User: The target is a nucleotidyltransferase domain-containing protein from a Chloroflexia bacterium.

Target sequence: MRRQVVVERNQSQTIPSEITPEFLDALRANGIVHAYAFGSRTRGEERADSDLDLLVTFDPPVSLLAQFGVANELSALCGCQVDLITDLHPAFAPYIEPTLIPLPLR

Starting antibody Fv, each chain numbered sequentially: VH: EVKLVESEGGLVQPGSSMKFSCTASGFTFSDYGMAWVRQVPGKGLEWVANIMEDGIYKDYLDSLKSRFIISRDNAKNILYLQMSSLKSEDTATYYCARLRYLGEMSYWGQGTTLTVSS VL: DIVMTQSQKFMSTSVGDRVSVTCKASQNINIYLAWYQQKPGQSPKALIYSIVNRFSGVPDRFTGSGSGTDFTLTINNVQSEDLAYFCQQSKTTSTTFGGGTKLEIK

The predicted pose of the binder on its target:
């Protein structure tokens, strides 16, 4: 069992402001069952035009082309570029993992 | 508008040192990793180095790591490449680029040419 | 290092044609495949990431496909400014590029 038991975050207060209830509904409607925001938008600094980076799980899994379509839909919804990935890149994962903020998809 | 502008290139002798800078505007520089990529005449593109937002997590092409140092100043929005012990094979056009978390380069600078010749 | 091969260095075409530029990796590179365009005397421009995803502002006449080791950039409605195309693998930290394919417009 792998979890960051000793690191507690104030999850709902650090969620990027672009993650509105409507955005969460769009994630659910596209079959996304788990999502994390990561990178620049999770650091609590003011952001003007930075990408919204999301690590997501689709259930059932979707094709890369379908994933691209979902990213475009979400980008249009939030007015910023949304990048979706389903797996962290191994070379960058140690850098990214401490920044992961779970999104409330329930 | 994202903009990346490299400092002026030059003609130098073998064994010399040189430092390129890349000034970034139109985006929050400290939110993005950066890279240097060079284009060798007749040989195409060759990755040089990456540096993440924190200025600490870095990687280099193995053959260059003893002579090249990537760094950044997030307060000034400047990316640097310090090159030492230059060789004729370092002759290339050098680009700074904005790095994505999957290793792609989303935006590229105008390029700056280094010529190493006796 | 992973070798990226673009076996056709030059391709003759006409304005309005549909052309396919191919790229082969020396080993499976998963989804870590990108495409770039370069005009003479200019810097590269990003077109496609993760095999199929267009970067912002890239026209939909550019499409990517493939998997594993064999990848294709399809250019519909070739225009007089379409010049050179490079692929990139980023599966490894030591990212590598294809040698490029230049379109020669008749």

Nothing here has been made or measured; all structures and binding effects are predictions.

Could heavy p.Arg100Gly/p.Leu102Phe with light p.Ser56Arg strengthen binding?

Expert: No, predicted binding falls sharply. Glycine gives up heavy Arg100's salt bridge to target Asp83. Heavy Phe102 keeps leucine's contact with target Ile85 but loses His89, while light position 56 only grazes target Gln81 either way. The binder also shifts, and heavy Asp54 and Tyr57 stop packing on target Tyr95. The lost charge pair is a plausible cause, though no swap is isolated.

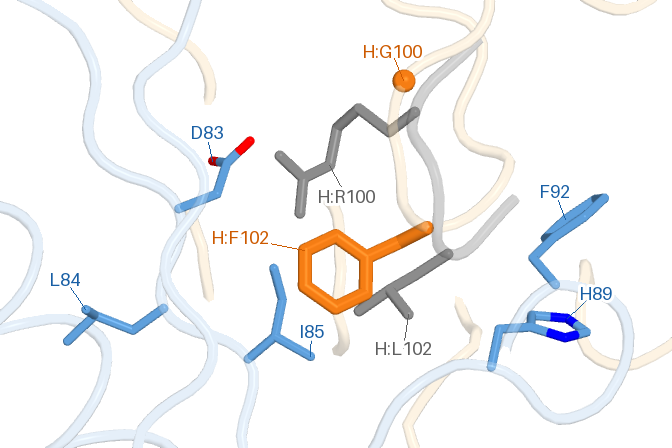
Heavy p.Arg100Gly/p.Leu102Phe near target Asp83, Ile85 and His89, with old side chains gray, new ones orange and target residues blue. Throughout, dashed lines are the polar contacts of just the one model drawn; the discussion ignores those that don't recur across predictions.

User: Would heavy p.Glu53Phe help or hurt the interaction?

Expert: Help, by prediction, and this candidate becomes the current lead. In CDR-H2, the glutamate packs against target Tyr95 and hydrogen-bonds to it. Phenylalanine forgoes that bond but reaches target Phe92, Tyr95 and Ile96, a hydrophobic patch that probably suits a ring better than a charge. As the pose adjusts, heavy Tyr101 gains hydrogen bonds to target Asp53 and Asp83 and packs on Ile85, while heavy Asp31 leaves target Ser40.

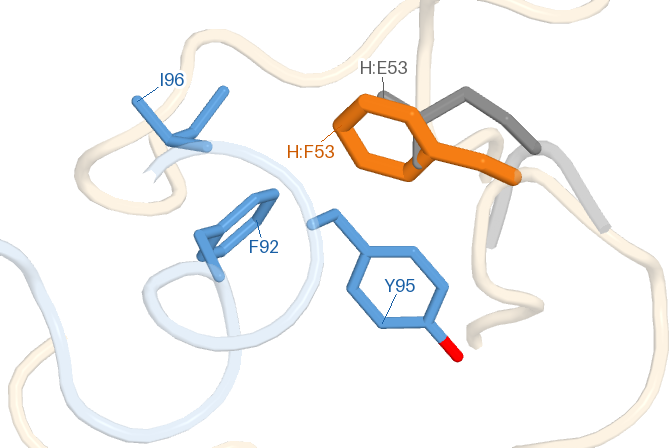
Heavy p.Glu53Phe beside target Phe92, Tyr95 and Ile96, with the old binder overlaid on the new pose.

User: Is heavy p.Arg100Tyr/p.Leu102Ile a good or bad idea for binding?

Expert: Bad idea; expected affinity drops steeply. No reliable pose emerges, so the new contacts are unknown. In the current lead, these CDR-H3 residues pair with target Asp83 and rest against His89, respectively. Tyrosine lacks arginine's charge, so the missing salt bridge is again a suspect.

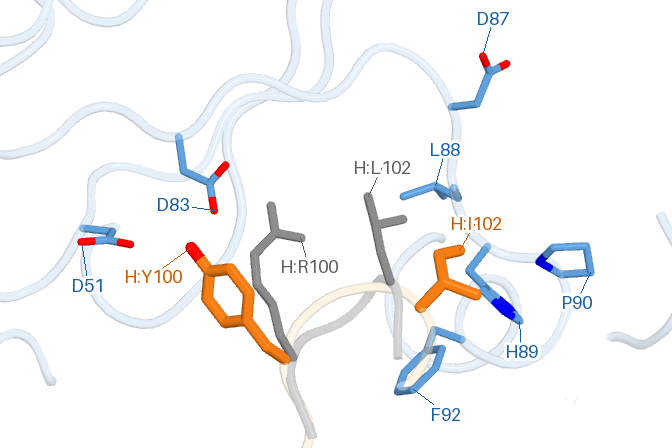
Heavy p.Arg100Tyr/p.Leu102Ile overlaid on the earlier pose, near target Asp83 and His89.

User: How should heavy p.Tyr101Asn with light p.Lys91His/p.Thr93Asn rank against the current lead?

Expert: Far below it in predicted binding, with no trustworthy placement. Heavy Tyr101 packs on target Phe38, Asp53 and Ile85 and hydrogen-bonds to Asp53 and Asp83; asparagine is probably too short to do both jobs. Light Lys91 bonds to target His89 through its backbone and light Thr93 only brushes target Ala91, so their side chains look less important.

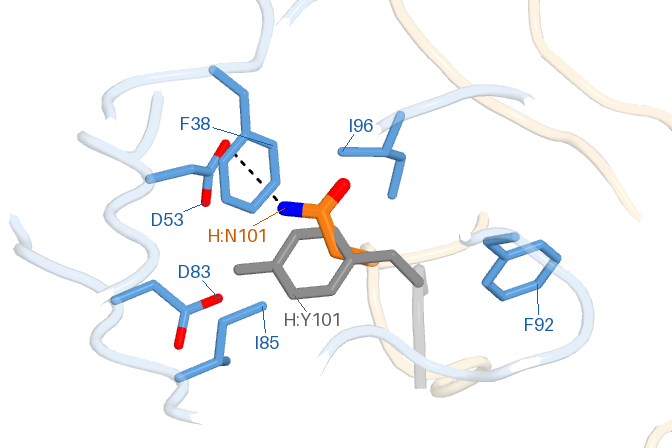
Heavy p.Tyr101Asn among target Phe38, Asp53, Asp83 and Ile85.

User: Could heavy p.Asp31Asn/p.Asp54Phe with light p.Ser56Thr boost affinity?

Expert: No, it likely weakens binding greatly, and the modelled pose is uncertain. The swaps remove heavy Asp31's salt bridge to target Arg43, though also its clash of charge with Glu45, and replace heavy Asp54, which hydrogen-bonds to and packs on target Tyr95. Light Ser56 hardly meets the target. This candidate alone cannot apportion the loss.

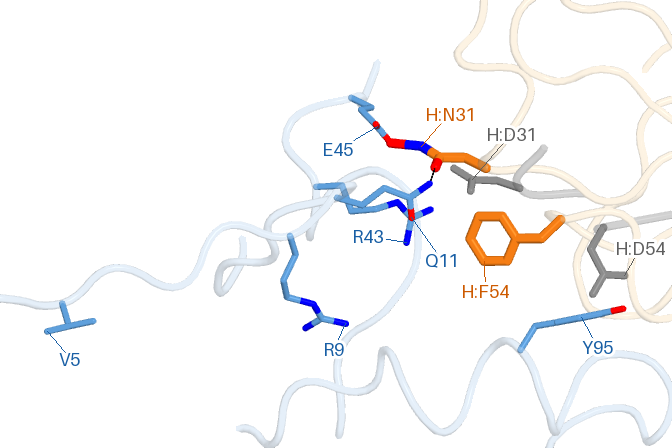
Heavy p.Asp31Asn/p.Asp54Phe with target Arg43, Glu45 and Tyr95.

User: Would heavy p.Asp54Gln with light p.Val52Ile help or hurt?

Expert: Hurt, and badly, in the prediction, which finds no dependable pose. Glutamine may be too long to reproduce heavy Asp54's bond to target Tyr95. Light Val52 sits against the target's helical Leu64 and Phe68, where isoleucine could be a tight fit.

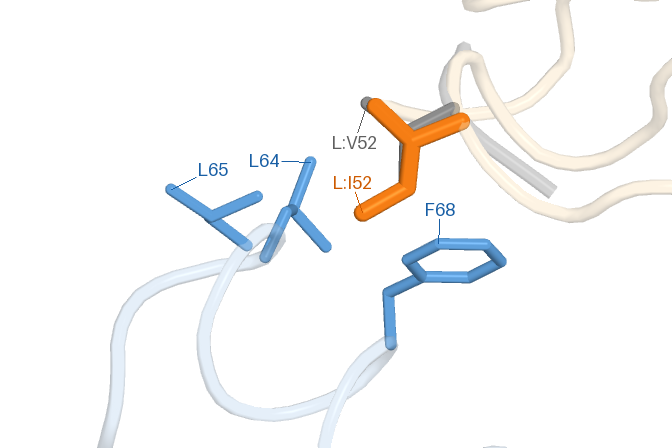
Light p.Val52Ile beside target Leu64, Leu65 and Phe68.

User: What about heavy p.Leu99Tyr with light p.Tyr32Asn: good idea or bad?

Expert: Bad idea; computed binding is much weaker. Heavy position 99 packs on target Phe92 as either residue, but light Asn32 scarcely reaches target His89, which the tyrosine lies against. Heavy Arg100 gains salt bridges to target Asp51 and Asp53 without rescuing the candidate. Lost ring packing may be responsible, or the extra bulk at heavy 99.

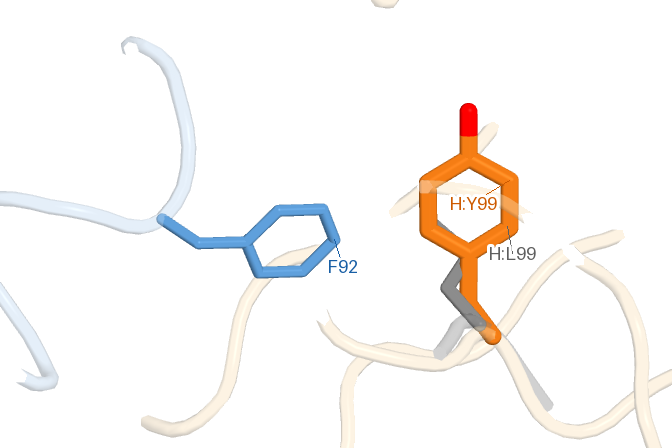
Heavy p.Leu99Tyr next to target Phe92.

User: Where does heavy p.Asp31Ser/p.Tyr101Thr rank against the current lead?

Expert: Far lower, by prediction, and it cannot be placed with confidence. Serine cannot keep the salt bridge to target Arg43. Threonine retains a hydroxyl, but probably lacks the reach to touch target Phe38 and Ile85 while bonding to Asp53 and Asp83.

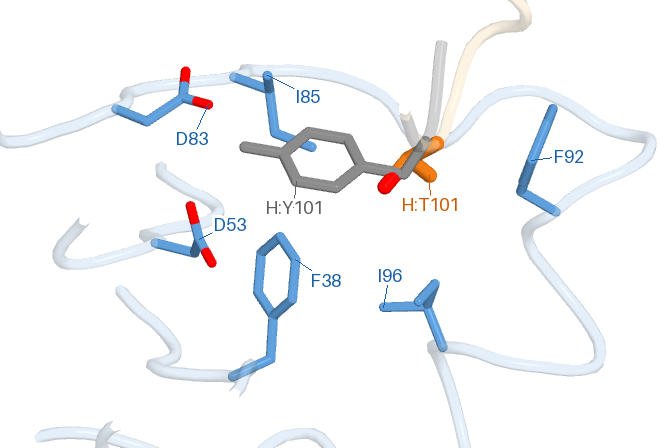
Heavy p.Tyr101Thr overlaid on the earlier pose, near target Phe38, Asp53, Asp83 and Ile85.

User: Could heavy p.Asp54Tyr with light p.Tyr49Lys/p.Arg54Leu tighten binding?

Expert: No, a large loss is predicted. Heavy Tyr54 abandons target Tyr95 and only skims Val6. Light Lys49, in the framework, turns a hydrogen bond with target Asp83 into a salt bridge, and light Leu54 keeps the contact with target Phe68. In the shifted pose, heavy Arg100 adds salt bridges to target Asp51 and Asp53, and heavy Thr28 bonds to target Glu45's backbone. However, heavy Tyr101 loses both hydrogen bonds and its packing on target Ile85, which the added charge pairs apparently cannot offset.

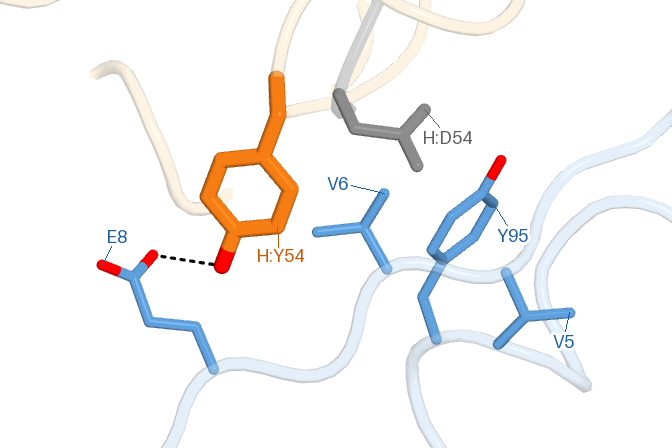
Heavy p.Asp54Tyr with target Val6 and Tyr95.

User: Would heavy p.Asp31Ser/p.Tyr57Arg/p.Tyr101Ile help or hurt?

Expert: Hurt severely, according to the prediction, with no convincing pose. Heavy Tyr57 has little contact with target Tyr95 to lose. Likelier costs are the salt bridge to target Arg43 and the bonds to target Asp53 and Asp83, which isoleucine's side chain cannot make.

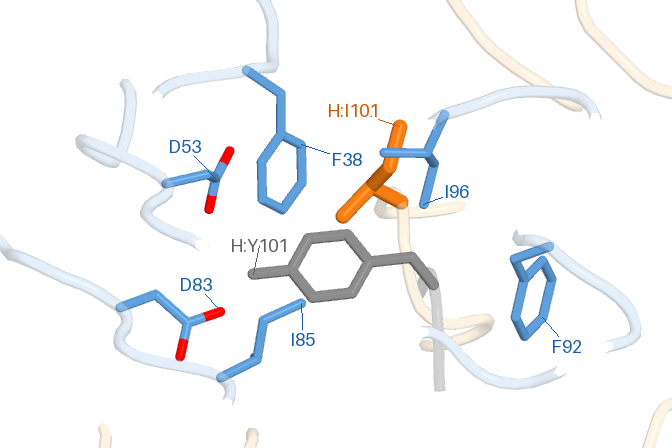
Heavy p.Tyr101Ile among target Phe38, Asp53, Asp83 and Ile85.

User: Is heavy p.Tyr57Arg/p.Tyr101Leu with light p.Tyr49Met a good or bad idea?

Expert: Bad idea; predicted binding drops. Heavy Arg57 now packs on target Ala91 and Tyr95, and heavy Leu101 on target Phe38 and Ile96. But tyrosine's bonds to target Asp53 and Asp83 are gone, light Met49 lets go of Asp83 too, and heavy Asp54 loses its bond to target Tyr95. Hydrophobic packing alone seems insufficient beside these acidic residues.

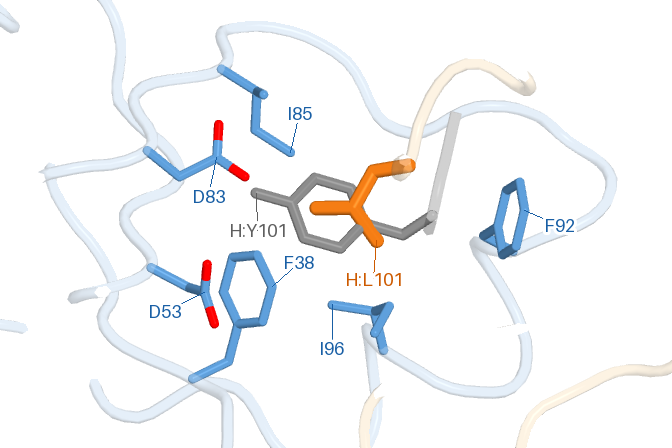
Heavy p.Tyr101Leu near target Phe38, Asp53, Asp83 and Ile96.

User: How should heavy p.Leu102His rank?

Expert: About level with the current lead in modelled binding, so it is not carried forward. Histidine packs on target Ile85 in place of His89, while heavy Tyr101 loses its Ile85 contact and its bond to Asp83. The position appears to tolerate some change.

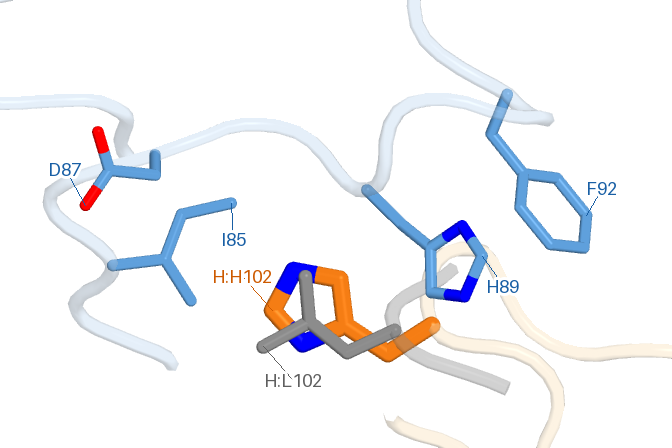
Heavy p.Leu102His near target Ile85 and His89.

User: Could heavy p.Asp54Ile/p.Gly103Val improve affinity?

Expert: No, it likely falls a long way, and the pose is unresolved. Isoleucine's side chain cannot hydrogen-bond to target Tyr95. Heavy Gly103 just grazes target Phe92, and valine could crowd that spot or strain CDR-H3.

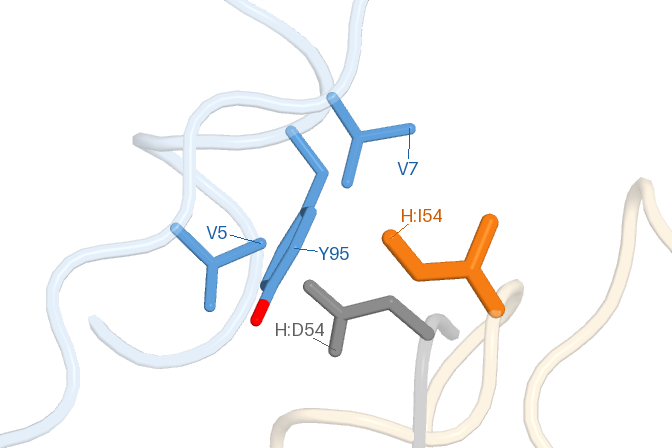
Heavy p.Asp54Ile with target Val5, Val7 and Tyr95.

User: Would heavy p.Asp31Asn with light p.Asn53Tyr help or hurt?

Expert: Help, the prediction says, making this the current lead. In CDR-H1, asparagine trades the salt bridge to target Arg43 for packing, and replaces repulsion from Glu45 with a hydrogen bond. A neutral amide may suit these mixed charges. Light Tyr53 keeps target Phe68 and adds Ala71, and light Ser56 gains a bond to target Asp49's backbone. Either swap could drive the gain, but the Arg43 salt bridge looks dispensable, pointing suspicion in earlier losses toward heavy 54 and 101.

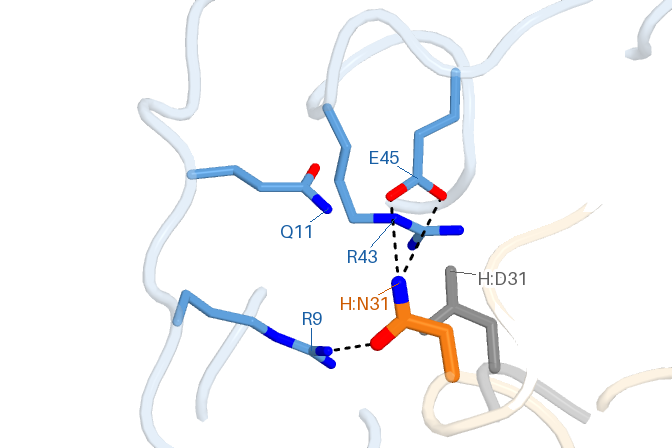
Heavy p.Asp31Asn beside target Arg43 and Glu45.

User: And light p.Tyr49His/p.Tyr53Ser/p.Ser56Glu: good idea or bad?

Expert: Good idea; predicted affinity rises, and it becomes the current lead. Light His49 loses tyrosine's hydrogen bonds, by now to target Asp51 and Gln81, and light Ser53 leaves target Phe68 and Ala71. Both make only glancing contacts. Light Glu56 packs on target Asp49 despite their like charges, replacing serine's hydrogen bond. Light Ile31 and Ile51 gain target Phe68, the latter leaving Leu64. Heavy Tyr101 loses its bond to target Asp83, and heavy Leu102 leaves target His89. The new Phe68 packing may help, but the contacts do not readily explain the gain.

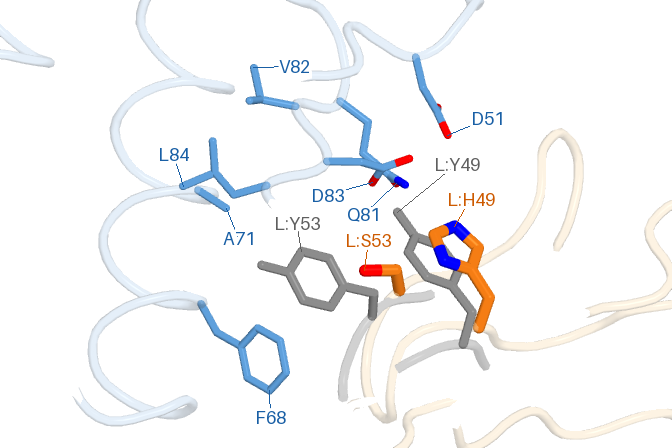
Light p.Tyr49His/p.Tyr53Ser near target Asp51, Phe68, Gln81 and Asp83.

User: Which design is best overall, and what does this target want?

Expert: That last candidate, predicted to bind far better than the start, with a confidently modelled interface. It carries heavy p.Asp31Asn/p.Glu53Phe and light p.Tyr49His/p.Asn53Ser/p.Ser56Glu.

Final sequence: VH: EVKLVESEGGLVQPGSSMKFSCTASGFTFSNYGMAWVRQVPGKGLEWVANIMFDGIYKDYLDSLKSRFIISRDNAKNILYLQMSSLKSEDTATYYCARLRYLGEMSYWGQGTTLTVSS VL: DIVMTQSQKFMSTSVGDRVSVTCKASQNINIYLAWYQQKPGQSPKALIHSIVSRFEGVPDRFTGSGSGTDFTLTINNVQSEDLAYFCQQSKTTSTTFGGGTKLEIK

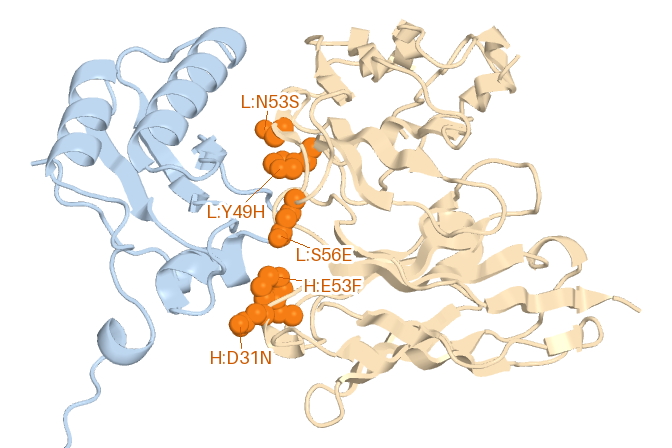
The final complex, with the target pale blue, the binder pale orange and side chains changed from the start as orange spheres.

The predictions favor hydrophobic cover for target Phe92, Tyr95 and Ile96. Phenylalanine at heavy 53 is the only gain traced to a single swap, and heavy Met52 and Leu99 pack on the same patch. Alongside them, the short, polar heavy Asp54 bonds to target Tyr95.

At the target's acidic strands, they favor a positive heavy Arg100 against Asp83, and heavy Tyr101, which combines packing on Phe38 and Ile85 with a hydrogen bond to Asp53. In the light chain, aliphatic Ile31, Ile51 and Val52 cover target Phe68, while Tyr32 and the Ser90 backbone hold target His89.

Heavy 31 and 102 and light 49, 53 and 56 appear more adaptable. The predictions argue against replacing heavy Asp54, Arg100 or Tyr101: every candidate that does so loses ground, though always alongside other swaps. They also discourage trading ring packing and hydrogen bonds for extra salt bridges.